# Mutating a nanobody against a gammaproteobacterial transcriptional regulator

The target is a transcriptional regulator from Gammaproteobacteria.

Target sequence: MSITALDKAISNCNGQTALAERINQLSKKTKKLKQSNIFKWRQLGAVPAAWVLDVEIASGVPCWELRPDIYPPERFKYKTSFYLS

Starting nanobody, numbered sequentially along its chain: QLQLVESGGGLVQAGGSMRLSCAASGFIFNYNMGWHRQAPGKQRELVAKIWGGNPEYDDSVKGRFTISRDNTKNTVYLQMNSLKVEDTAVYYCAAQRFRGGLPTVYWGQGTQVTVSS

Predicted structure:
């Protein structure tokens, strides 16, 4: 079983609570996330469309990994080559 | 603006070991971190990177080099063992993050590593 992009984001931040707190620090949104919000996203298997870019900046996981249905990887092919494959 | 400062380079005999450090001016937990090197007359090449907690290495350094990070010090390390003359290069620390799928990359100034036989 492969690690999902959301699980990678959680791991990069060292936990669901920490991810929520980092998003709250960096996001311009008025809604403040809690650990329970991240837990529910994980249960549903996806980051909600409205939060994808906040998770990206907070965790380093790019939007085309988090929601490839919204951000198709083929649109980002050039940008992914900065680290040489 | 994230600033990166490498240290720990110098002269070492072949077969020896050296540890490079990269100190960041801010939090690095949300960056993909990497080490690159550039030998005279060559293009800069990726040596090691750590993405999502998973290290990846160029084949030329696998088993000899180890990338790691210390989140409490915002510092990334490259432990280099069994050094060869061909490892001689300027080593650069890099940090990459994405915003809307657009990468932003920050580079350090580099530290010279010279391996003598």
């Amino acid at each position: 079983m492969s690690i999902t992009a959301l699980d990678k984001a959680i791991s990069n931040c060292n936990g669901q609570t920490a991810l929520a707190e980092r998003i709250n620090q960096l996001s311009k949104k008025t809604k403040k996330l809690k650990q329970s919000n991240i837990f529910k996203w994980r249960q549903l298997g996806a980051v909600p469309a409205a939060w994808v870019l906040d998770v990206e900046i907070a965790s380093g996981v790019p939007c085309w990994e988090l929601r490839p249905d919204i951000y198709p990887p083929e649109r980002f092919k050039y940008k992914t080559s900065f680290y040489l494959s | 603006q994230l600033q990166l400062v490498e240290s720990g380079g110098g002269l070492v005999q072949a077969g020896g070991s050296m540890r490079l450090s990269c100190a960041a001016s801010g939090f690095i937990f949300n960056y993909n971190m990497g080490w690159h090197r550039q030998a005279p007359g060559k293009q800069r090449e990726l040596v090691a990177k750590i993405w999502g907690g998973n290290p990846e290495y160029d084949d030329s350094v696998k088993g000899r080099f180890t990338i790691s990070r210390d989140n409490t010090k915002n510092t990334v390390y490259l432990q280099m063992n069994s050094l060869k003359v061909e490892d001689t290069a300027v080593y650069y620390c890099a940090a990459q993050r994405f915003r809307g799928g657009l990468p932003t990359v920050y580079w350090g100034q580099g530290t010279q590593v010279t391996v003598s036989s």

All structures and binding outcomes here are computed, and none has been checked by experiment.

## CDR2 and CDR1, near target Asn12 and Arg22

The first step mutates the binder's Trp51 to Phe in CDR2, where the tryptophan only grazes target Lys8. The variant ranks higher and becomes the baseline, the design on which further mutations are made and judged. Phe51 rests against target Asn12, Ser59 and Gly60, and binder Asn54 gains a hydrogen bond to that asparagine. The smaller ring probably fits this surface better and lets its loop settle.

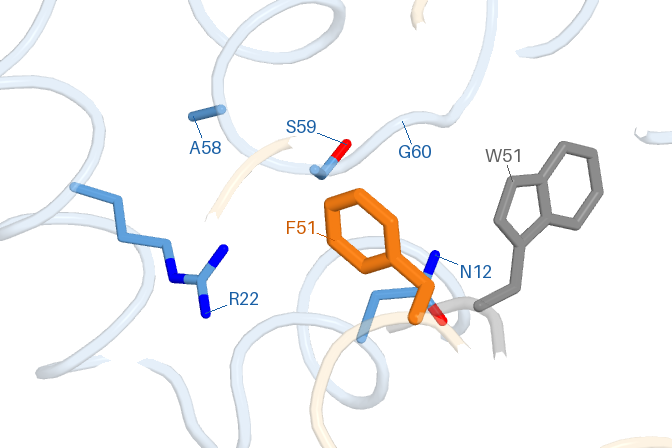
Trp51 to Phe, with the old binder overlaid on the new pose, the old side chain gray, the new one orange, and target residues including Asn12, Ser59 and Gly60 blue. Each close-up shows one of several predicted models, with close polar atoms joined by dashes; only those that persist from model to model count as bonds in the text.

Step 2 pairs Phe29 to Asp in CDR1 with Leu102 to Tyr in CDR3. Phe29 lies against target Arg22 and Leu26, hydrogen-bonding to the arginine through its own backbone, while Leu102 brushes target Phe76 and Tyr78. Predicted binding is stronger, and both mutations are kept. Asp29 retains the backbone bond without the packing, and Tyr102 settles against Phe76. A negative charge near arginine and a contact between aromatic rings could each help, but this step cannot separate them.

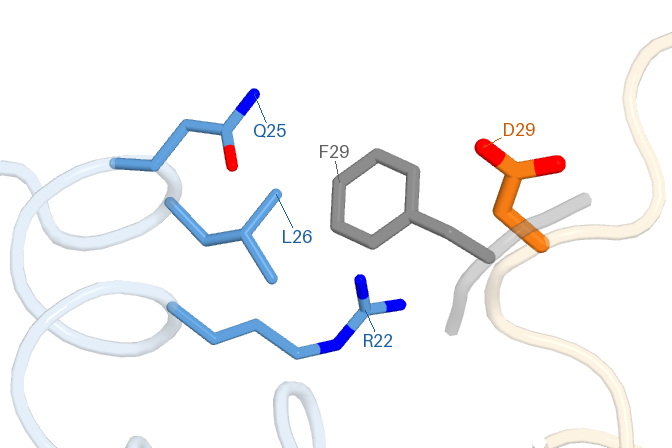
Phe29 to Asp, beside target Arg22, Gln25 and Leu26.

## CDR1, CDR3 and the target's C-terminal stretch

Next come Asn32 to Leu in CDR1 and Pro55 to Ala in CDR2. Asn32 touches target Phe82, whereas Pro55 has no consistent partner. The pair is computed to be favorable and joins the baseline. Leu32 meets target Tyr83 and Leu84, and binder Tyr102 gains a hydrogen bond to the backbone of target Arg75. Leucine plausibly suits this hydrophobic stretch better than a polar amide does. Ala55 makes no lasting contact, though it could matter through loop shape.

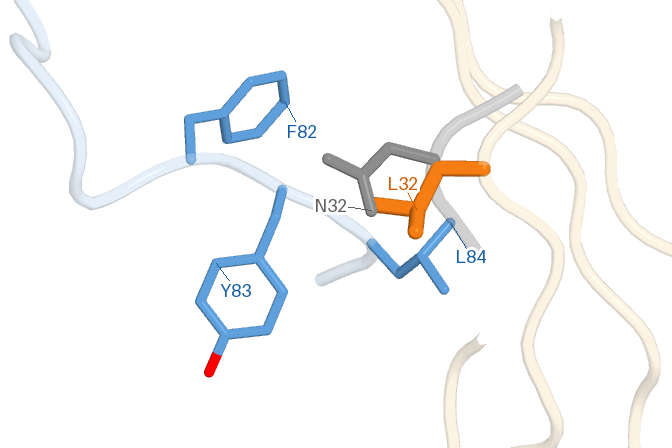
Asn32 to Leu, with target Phe82, Tyr83 and Leu84.

Step 4 combines Asp29 to Glu with Pro103 to Ser in CDR3. Asp29 has its backbone bond to target Arg22, and Pro103 sits against target Tyr78 and Phe82. The variant ranks far lower and is dropped. The model cannot place it reliably on the target, so there are no new contacts to interpret. Losing proline's rigid ring may loosen CDR3, but the longer acid could also be responsible.

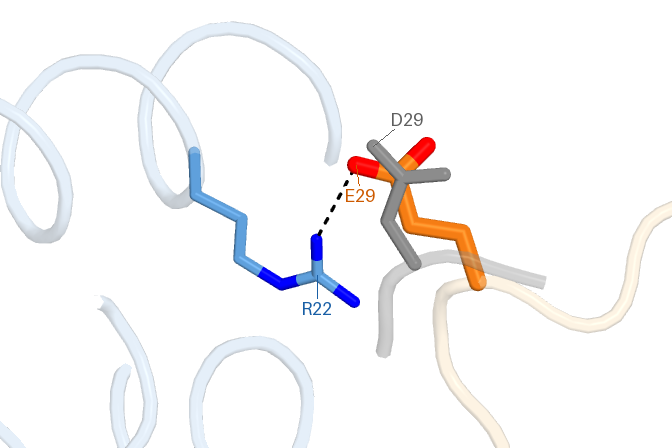
Asp29 to Glu, next to target Arg22.

Within CDR3, step 5 changes Arg99 to Leu and Gly101 to Tyr. Arg99 leans on target Ile57, and the backbone of Gly101 hydrogen-bonds to target Glu56, Trp64 and Tyr78. Predicted binding is much weaker, so the baseline stands.

Leu99 still touches Ile57. Tyr101 trades the glycine's bonds for contacts with target Trp64, Tyr71, Pro72, Arg75 and Phe76, including hydrogen bonds to the target backbone. The whole binder shifts, losing contacts with target Asn12, Arg22 and Leu26. The bulky ring probably cannot fit where glycine sat, and its new contacts come at the expense of the wider interface.

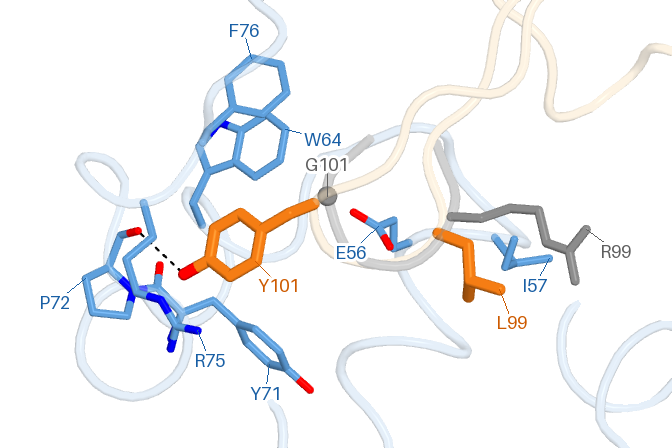
Gly101 to Tyr and Arg99 to Leu, among target residues including Glu56, Ile57, Trp64 and Phe76.

Step 6 mutates Tyr102 to Met alone. The tyrosine lies against target Phe76 and Tyr78 and bonds to the backbone of target Arg75. This variant is expected to be a weaker binder and is set aside. Met102 keeps only the Tyr78 contact, and binder Gly101 loses its bond to target Trp64. A flexible hydrophobic chain apparently cannot replace a flat ring with a hydroxyl group.

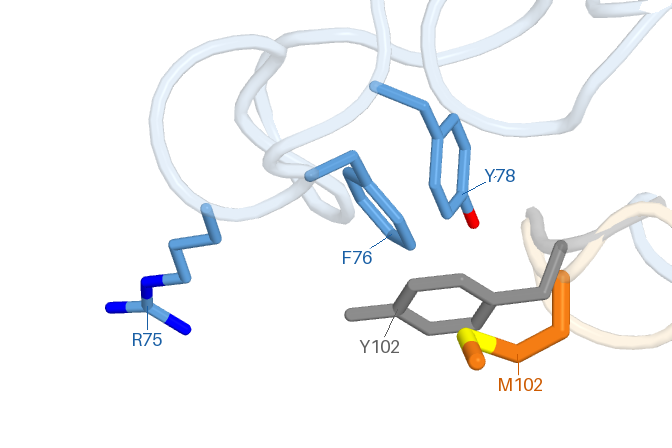
Tyr102 to Met, with target Arg75, Phe76 and Tyr78.

At the two ends of CDR3, step 7 changes Gln96 to Tyr and Val105 to Trp. Gln96 touches target Tyr83 and Leu84 and hydrogen-bonds to their backbone, while Val105 has no regular contact. By the model, the result is far less likely to bind, and neither mutation is kept. Both new rings reach Tyr83, but the glutamine's bonds disappear, binder Leu32 loses target Leu84, and binder Tyr102 loses its bond to target Arg75. Two large rings may crowd the target's tail.

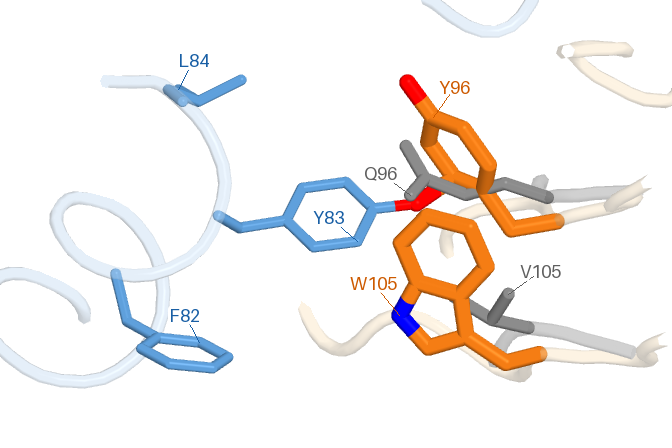
Gln96 to Tyr and Val105 to Trp, alongside target Phe82, Tyr83 and Leu84.

## Target Arg22 and the aromatic patch at Phe76

Step 8 returns Asp29 to Phe, at a position whose only contact is the backbone bond to target Arg22. The reversal ranks lower, so aspartate stays. Phe29 keeps that bond and adds packing with target Arg22, Gln25 and Leu26. Elsewhere, however, binder Asn54 loses its bond to target Asn12, and binder Tyr102 loses target Arg75 and Tyr78. This single mutation supports Asp29 in its own right, perhaps because a short acid complements the arginine without disturbing the other loops.

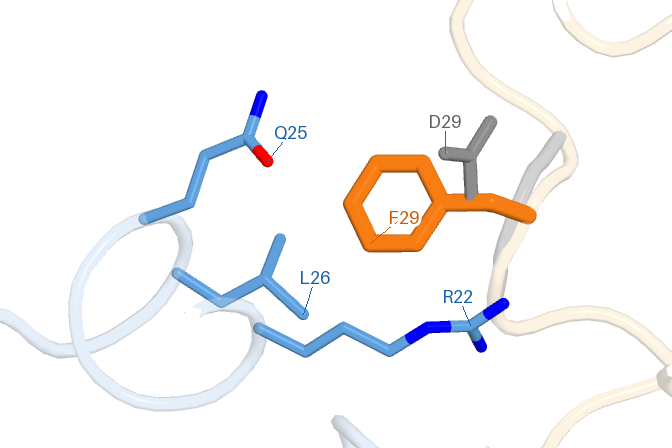
Asp29 to Phe, facing target Arg22, Gln25 and Leu26.

Gly52 to Tyr in CDR2 and Tyr102 to Lys make up step 9. Gly52 just skims target Asn12, while Tyr102 engages target Arg75, Phe76 and Tyr78. The combination is computed to be unfavorable and is discarded. Tyr52 reaches target Cys13 and Arg22, and Lys102 retains only Tyr78. Contacts form with target Thr80 and Phe82, but binder Asn30 and Asn54 lose their hydrogen bonds. Either added bulk at 52 or the missing ring at 102 could explain the result.

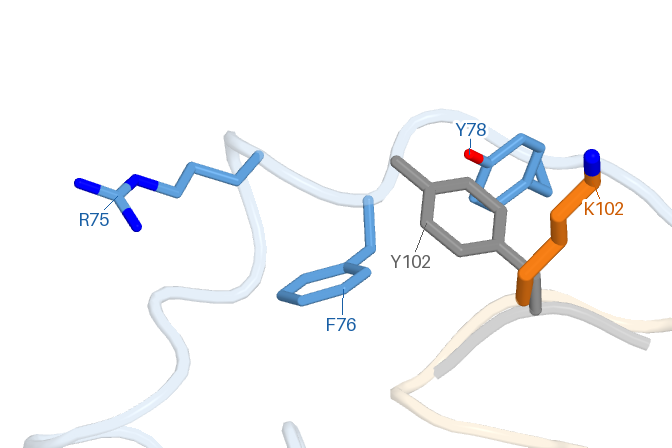
Tyr102 to Lys, near target Arg75, Phe76 and Tyr78.

Step 10 changes Tyr102 to Asp, starting from the same hydrogen bond and aromatic contacts. Predicted binding weakens, and tyrosine remains. Asp102 hardly reaches target Phe76. Binder Lys49 gains a bond to the backbone of target Leu84, but the bonds to target Asn12 and Trp64 are lost. Taken with methionine and lysine, this suggests that the patch prefers an aromatic ring, even with target Arg75 nearby to attract an acid.

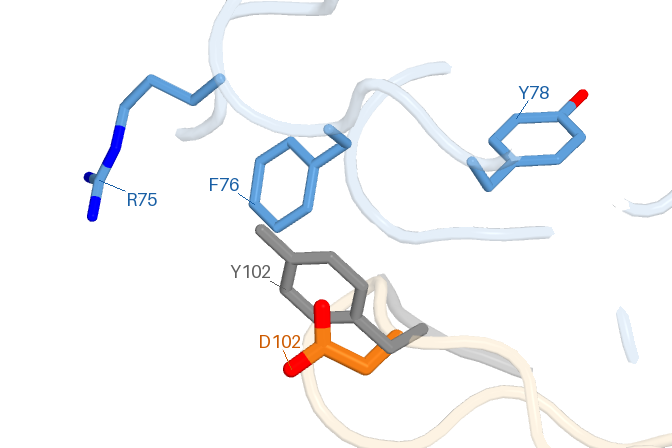
Tyr102 to Asp, shown with target Arg75, Phe76 and Tyr78.

## CDR2 and CDR3, around target residues 56 to 60

In step 11, Phe51 to Ser accompanies Arg99 to Ala. Phe51 covers target Asn12, Ser59 and Gly60, and Arg99 rests on target Ile57. The variant is expected to be a much weaker binder and is not kept. Ser51 scarcely meets Asn12, Ala99 only brushes target Glu56 and Ile57, and binder Asn54 and Tyr102 lose hydrogen bonds. Both replacements are probably too short to fill their sites, although their shares of the loss are unknown.

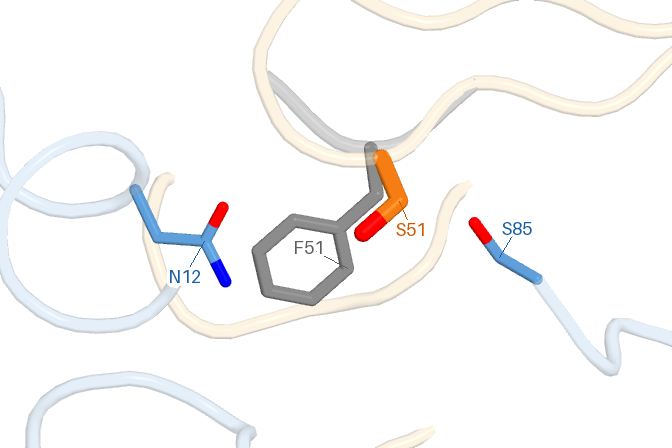
Phe51 to Ser, with target Asn12 and Ser85 and the old binder superimposed on the new pose.

Step 12 mutates Gly52 to Asn and Gly101 to Ala. The first glycine lightly touches target Asn12, and the second makes backbone bonds to target Glu56, Trp64 and Tyr78. This design ranks far below the baseline, which keeps both glycines. No dependable pose emerges to explain why. Glycine allows close approaches and backbone angles that other residues resist, so even a methyl group might disrupt position 101. Neither glycine has been mutated alone, however.

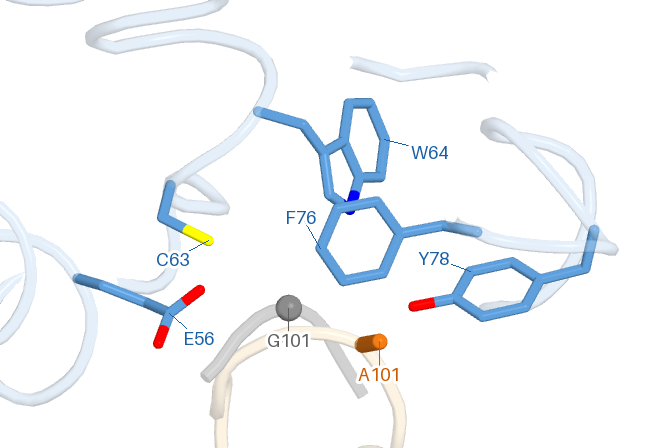
Gly101 to Ala, with the variant overlaid on the earlier design's pose near target Glu56, Trp64 and Tyr78.

## The ends of CDR3 and target Phe82

Step 13 brings together Gln96 to Leu and Arg99 to Leu. Gln96 contacts target Tyr83 and Leu84 and bonds to their backbone, while Arg99 touches target Ile57. By the model, this variant is more likely to bind, and it becomes the baseline.

Leu96 and framework Leu46 now press against target Phe82, binder Lys49 bonds to that residue's backbone, and Leu99 maintains the Ile57 contact. Binder Leu32 gives up target Leu84, and binder Tyr102 its bond to target Arg75. Enclosing Phe82 in nonpolar side chains plausibly outweighs the lost hydrogen bonds. Leu99 also appears in step 5, so its acceptance here points to Tyr101 as the likelier problem there.

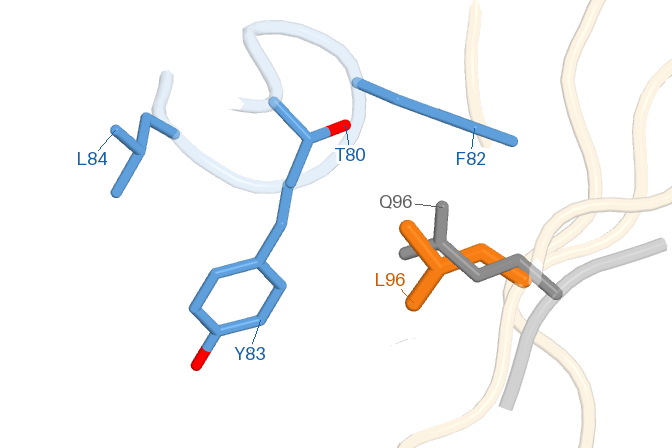
Gln96 to Leu, with target Thr80, Phe82, Tyr83 and Leu84.

## CDR2 and target Ser11, Asn12 and Gly60

Step 14 changes the binder's Asn54 to Tyr and its Glu56 to Phe, both in CDR2. Asn54 hydrogen-bonds to target Ser11 and Asn12, and binder Glu56 grazes target Ser85. The pair ranks lower and is left behind. Phe56 lies against Ser85, but Tyr54 loses the hydrogen bonds and only skims Asn12. The added packing probably fails to make up for a small amide well placed between polar partners.

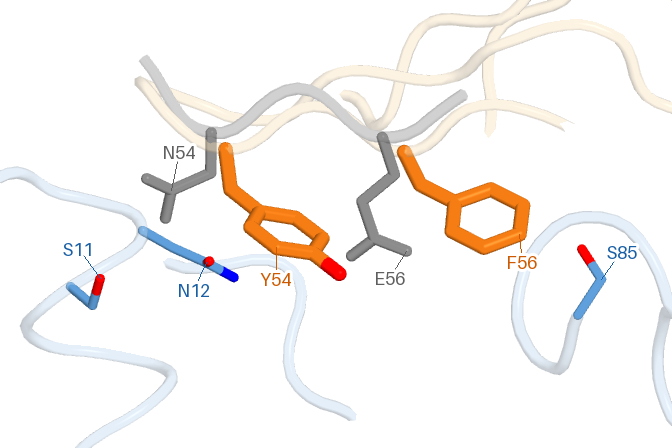
Binder Asn54 to Tyr and Glu56 to Phe, with target Ser11, Asn12 and Ser85.

Asp29 to Val and Phe51 to Trp follow in step 15. Asp29 holds its backbone bond to target Arg22, and Phe51 sits on target Asn12, Ser59 and Gly60. The mutations are computed to be strongly unfavorable, leaving the baseline unchanged. Val29 loses the bond and makes only a glancing contact with Asn12. Trp51 spreads over target Lys8, Asn12, Gly60, Val61 and Tyr83, while binder Asn54 loses its bond to Asn12. The broader contact seems not to compensate for disturbed polar anchors in both loops.

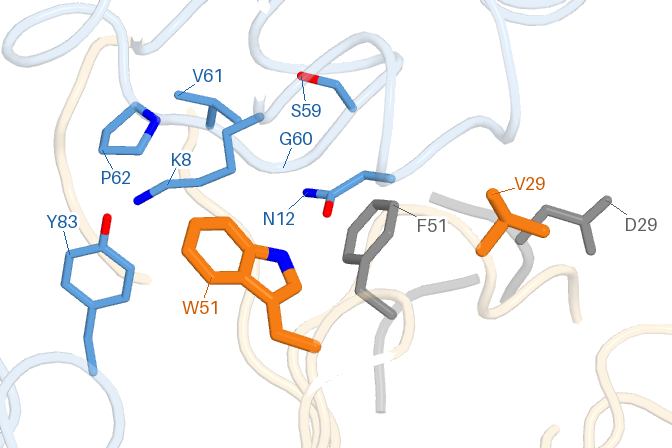
Phe51 to Trp and Asp29 to Val, with target residues including Lys8, Asn12, Gly60 and Tyr83.

Step 16 isolates Phe51 to Trp, again replacing the ring on target Asn12, Ser59 and Gly60. Predicted binding is weaker, and phenylalanine is retained. Trp51 hydrogen-bonds to Asn12 and touches Gly60 but leaves Ser59. Although binder Leu96 gains target Tyr83, binder Asp29, Asn30 and Asn54 lose contacts with target Arg22, Leu26 and Ser11, respectively. The larger ring likely displaces its neighbors. The greater drop in step 15 suggests that Val29 adds a cost of its own.

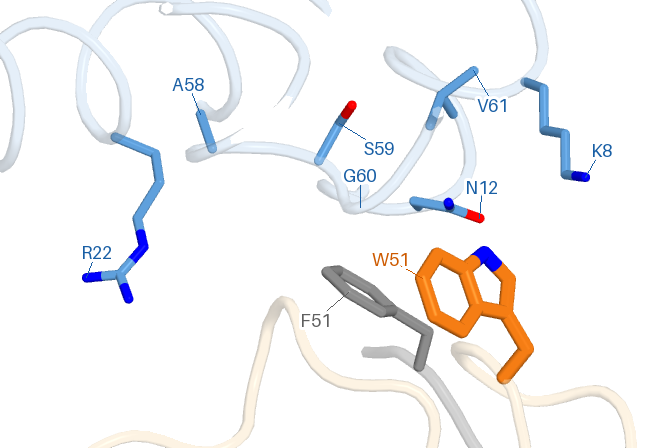
Phe51 to Trp, amid target residues including Asn12, Arg22, Ser59 and Gly60.

Step 17 couples Phe51 to Trp with Leu96 to Gln. Phe51 starts from those same contacts, and Leu96 rests against target Phe82. The variant ranks far lower and is not adopted. Trp51 packs only against target Asn12, while Gln96 touches target Phe82 and Tyr83. Binder Tyr102 regains its bond to target Arg75, but binder Lys49 loses its bonds to the tail and Asn54 its bond to target Ser11. Since tryptophan alone costs less, leucine appears preferable to glutamine at 96, at least alongside Trp51.

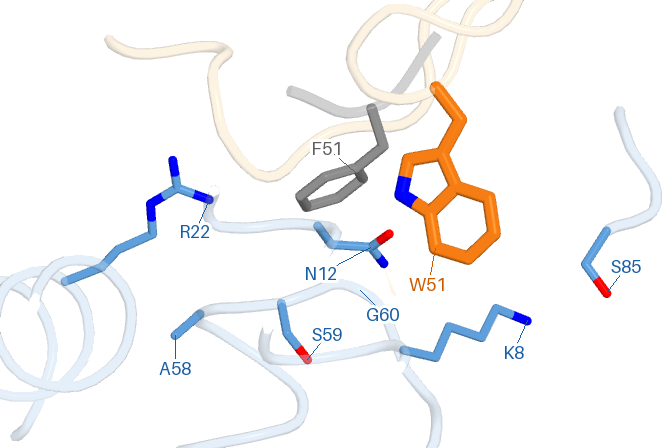
Phe51 to Trp, viewed with target residues including Asn12, Ser59, Gly60 and Ser85.

## The whole interface

The best design comes from step 13 and ranks far higher than the starting nanobody. It carries Phe29 to Asp, Asn32 to Leu, Trp51 to Phe, Pro55 to Ala, Gln96 to Leu, Arg99 to Leu and Leu102 to Tyr.

Final sequence: QLQLVESGGGLVQAGGSMRLSCAASGFIDNYLMGWHRQAPGKQRELVAKIFGGNAEYDDSVKGRFTISRDNTKNTVYLQMNSLKVEDTAVYYCAALRFLGGYPTVYWGQGTQVTVSS

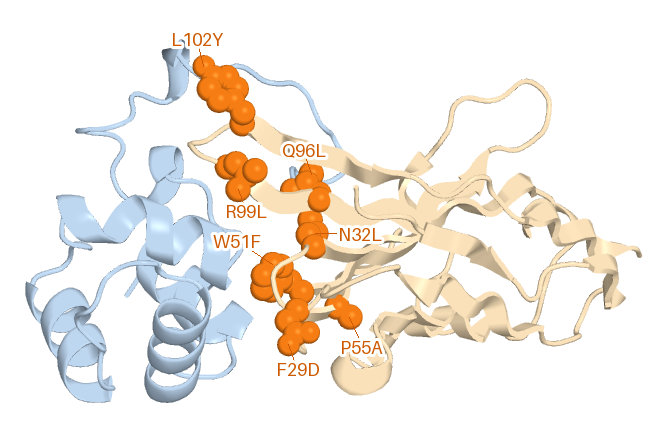
The final complex, with the target pale blue, the binder pale orange and the side chains that differ from the start as orange spheres.

The predictions favor a hydrophobic cradle for target Phe82, in which binder Leu32 and Leu96 join His36, Leu46, Ala94 and Val105, while Lys49 bonds to the tail's backbone. In CDR3, the favored design keeps Phe98 against target Pro62 and Trp64, glycines at 100 and 101 for backbone bonds to target Glu56, and Pro103 against target Tyr78. Position 99 appears to need enough length to reach target Ile57, and 102 an aromatic ring for target Phe76.

In the other loops, the model prefers a medium-sized ring at 51, a small hydrogen-bonding amide at 54 and a short acid at 29, with binder Asn30 bonding to the backbone of target Ile57. It disfavors tryptophan at 51, phenylalanine at 29 and the nonaromatic residues tried at 102. Paired mutations also caution against replacing Gly52, Gly101 or Pro103, or placing large rings at both 96 and 105. Above all, the predictions favor side chains that fit their own site while leaving the other loops seated on the target.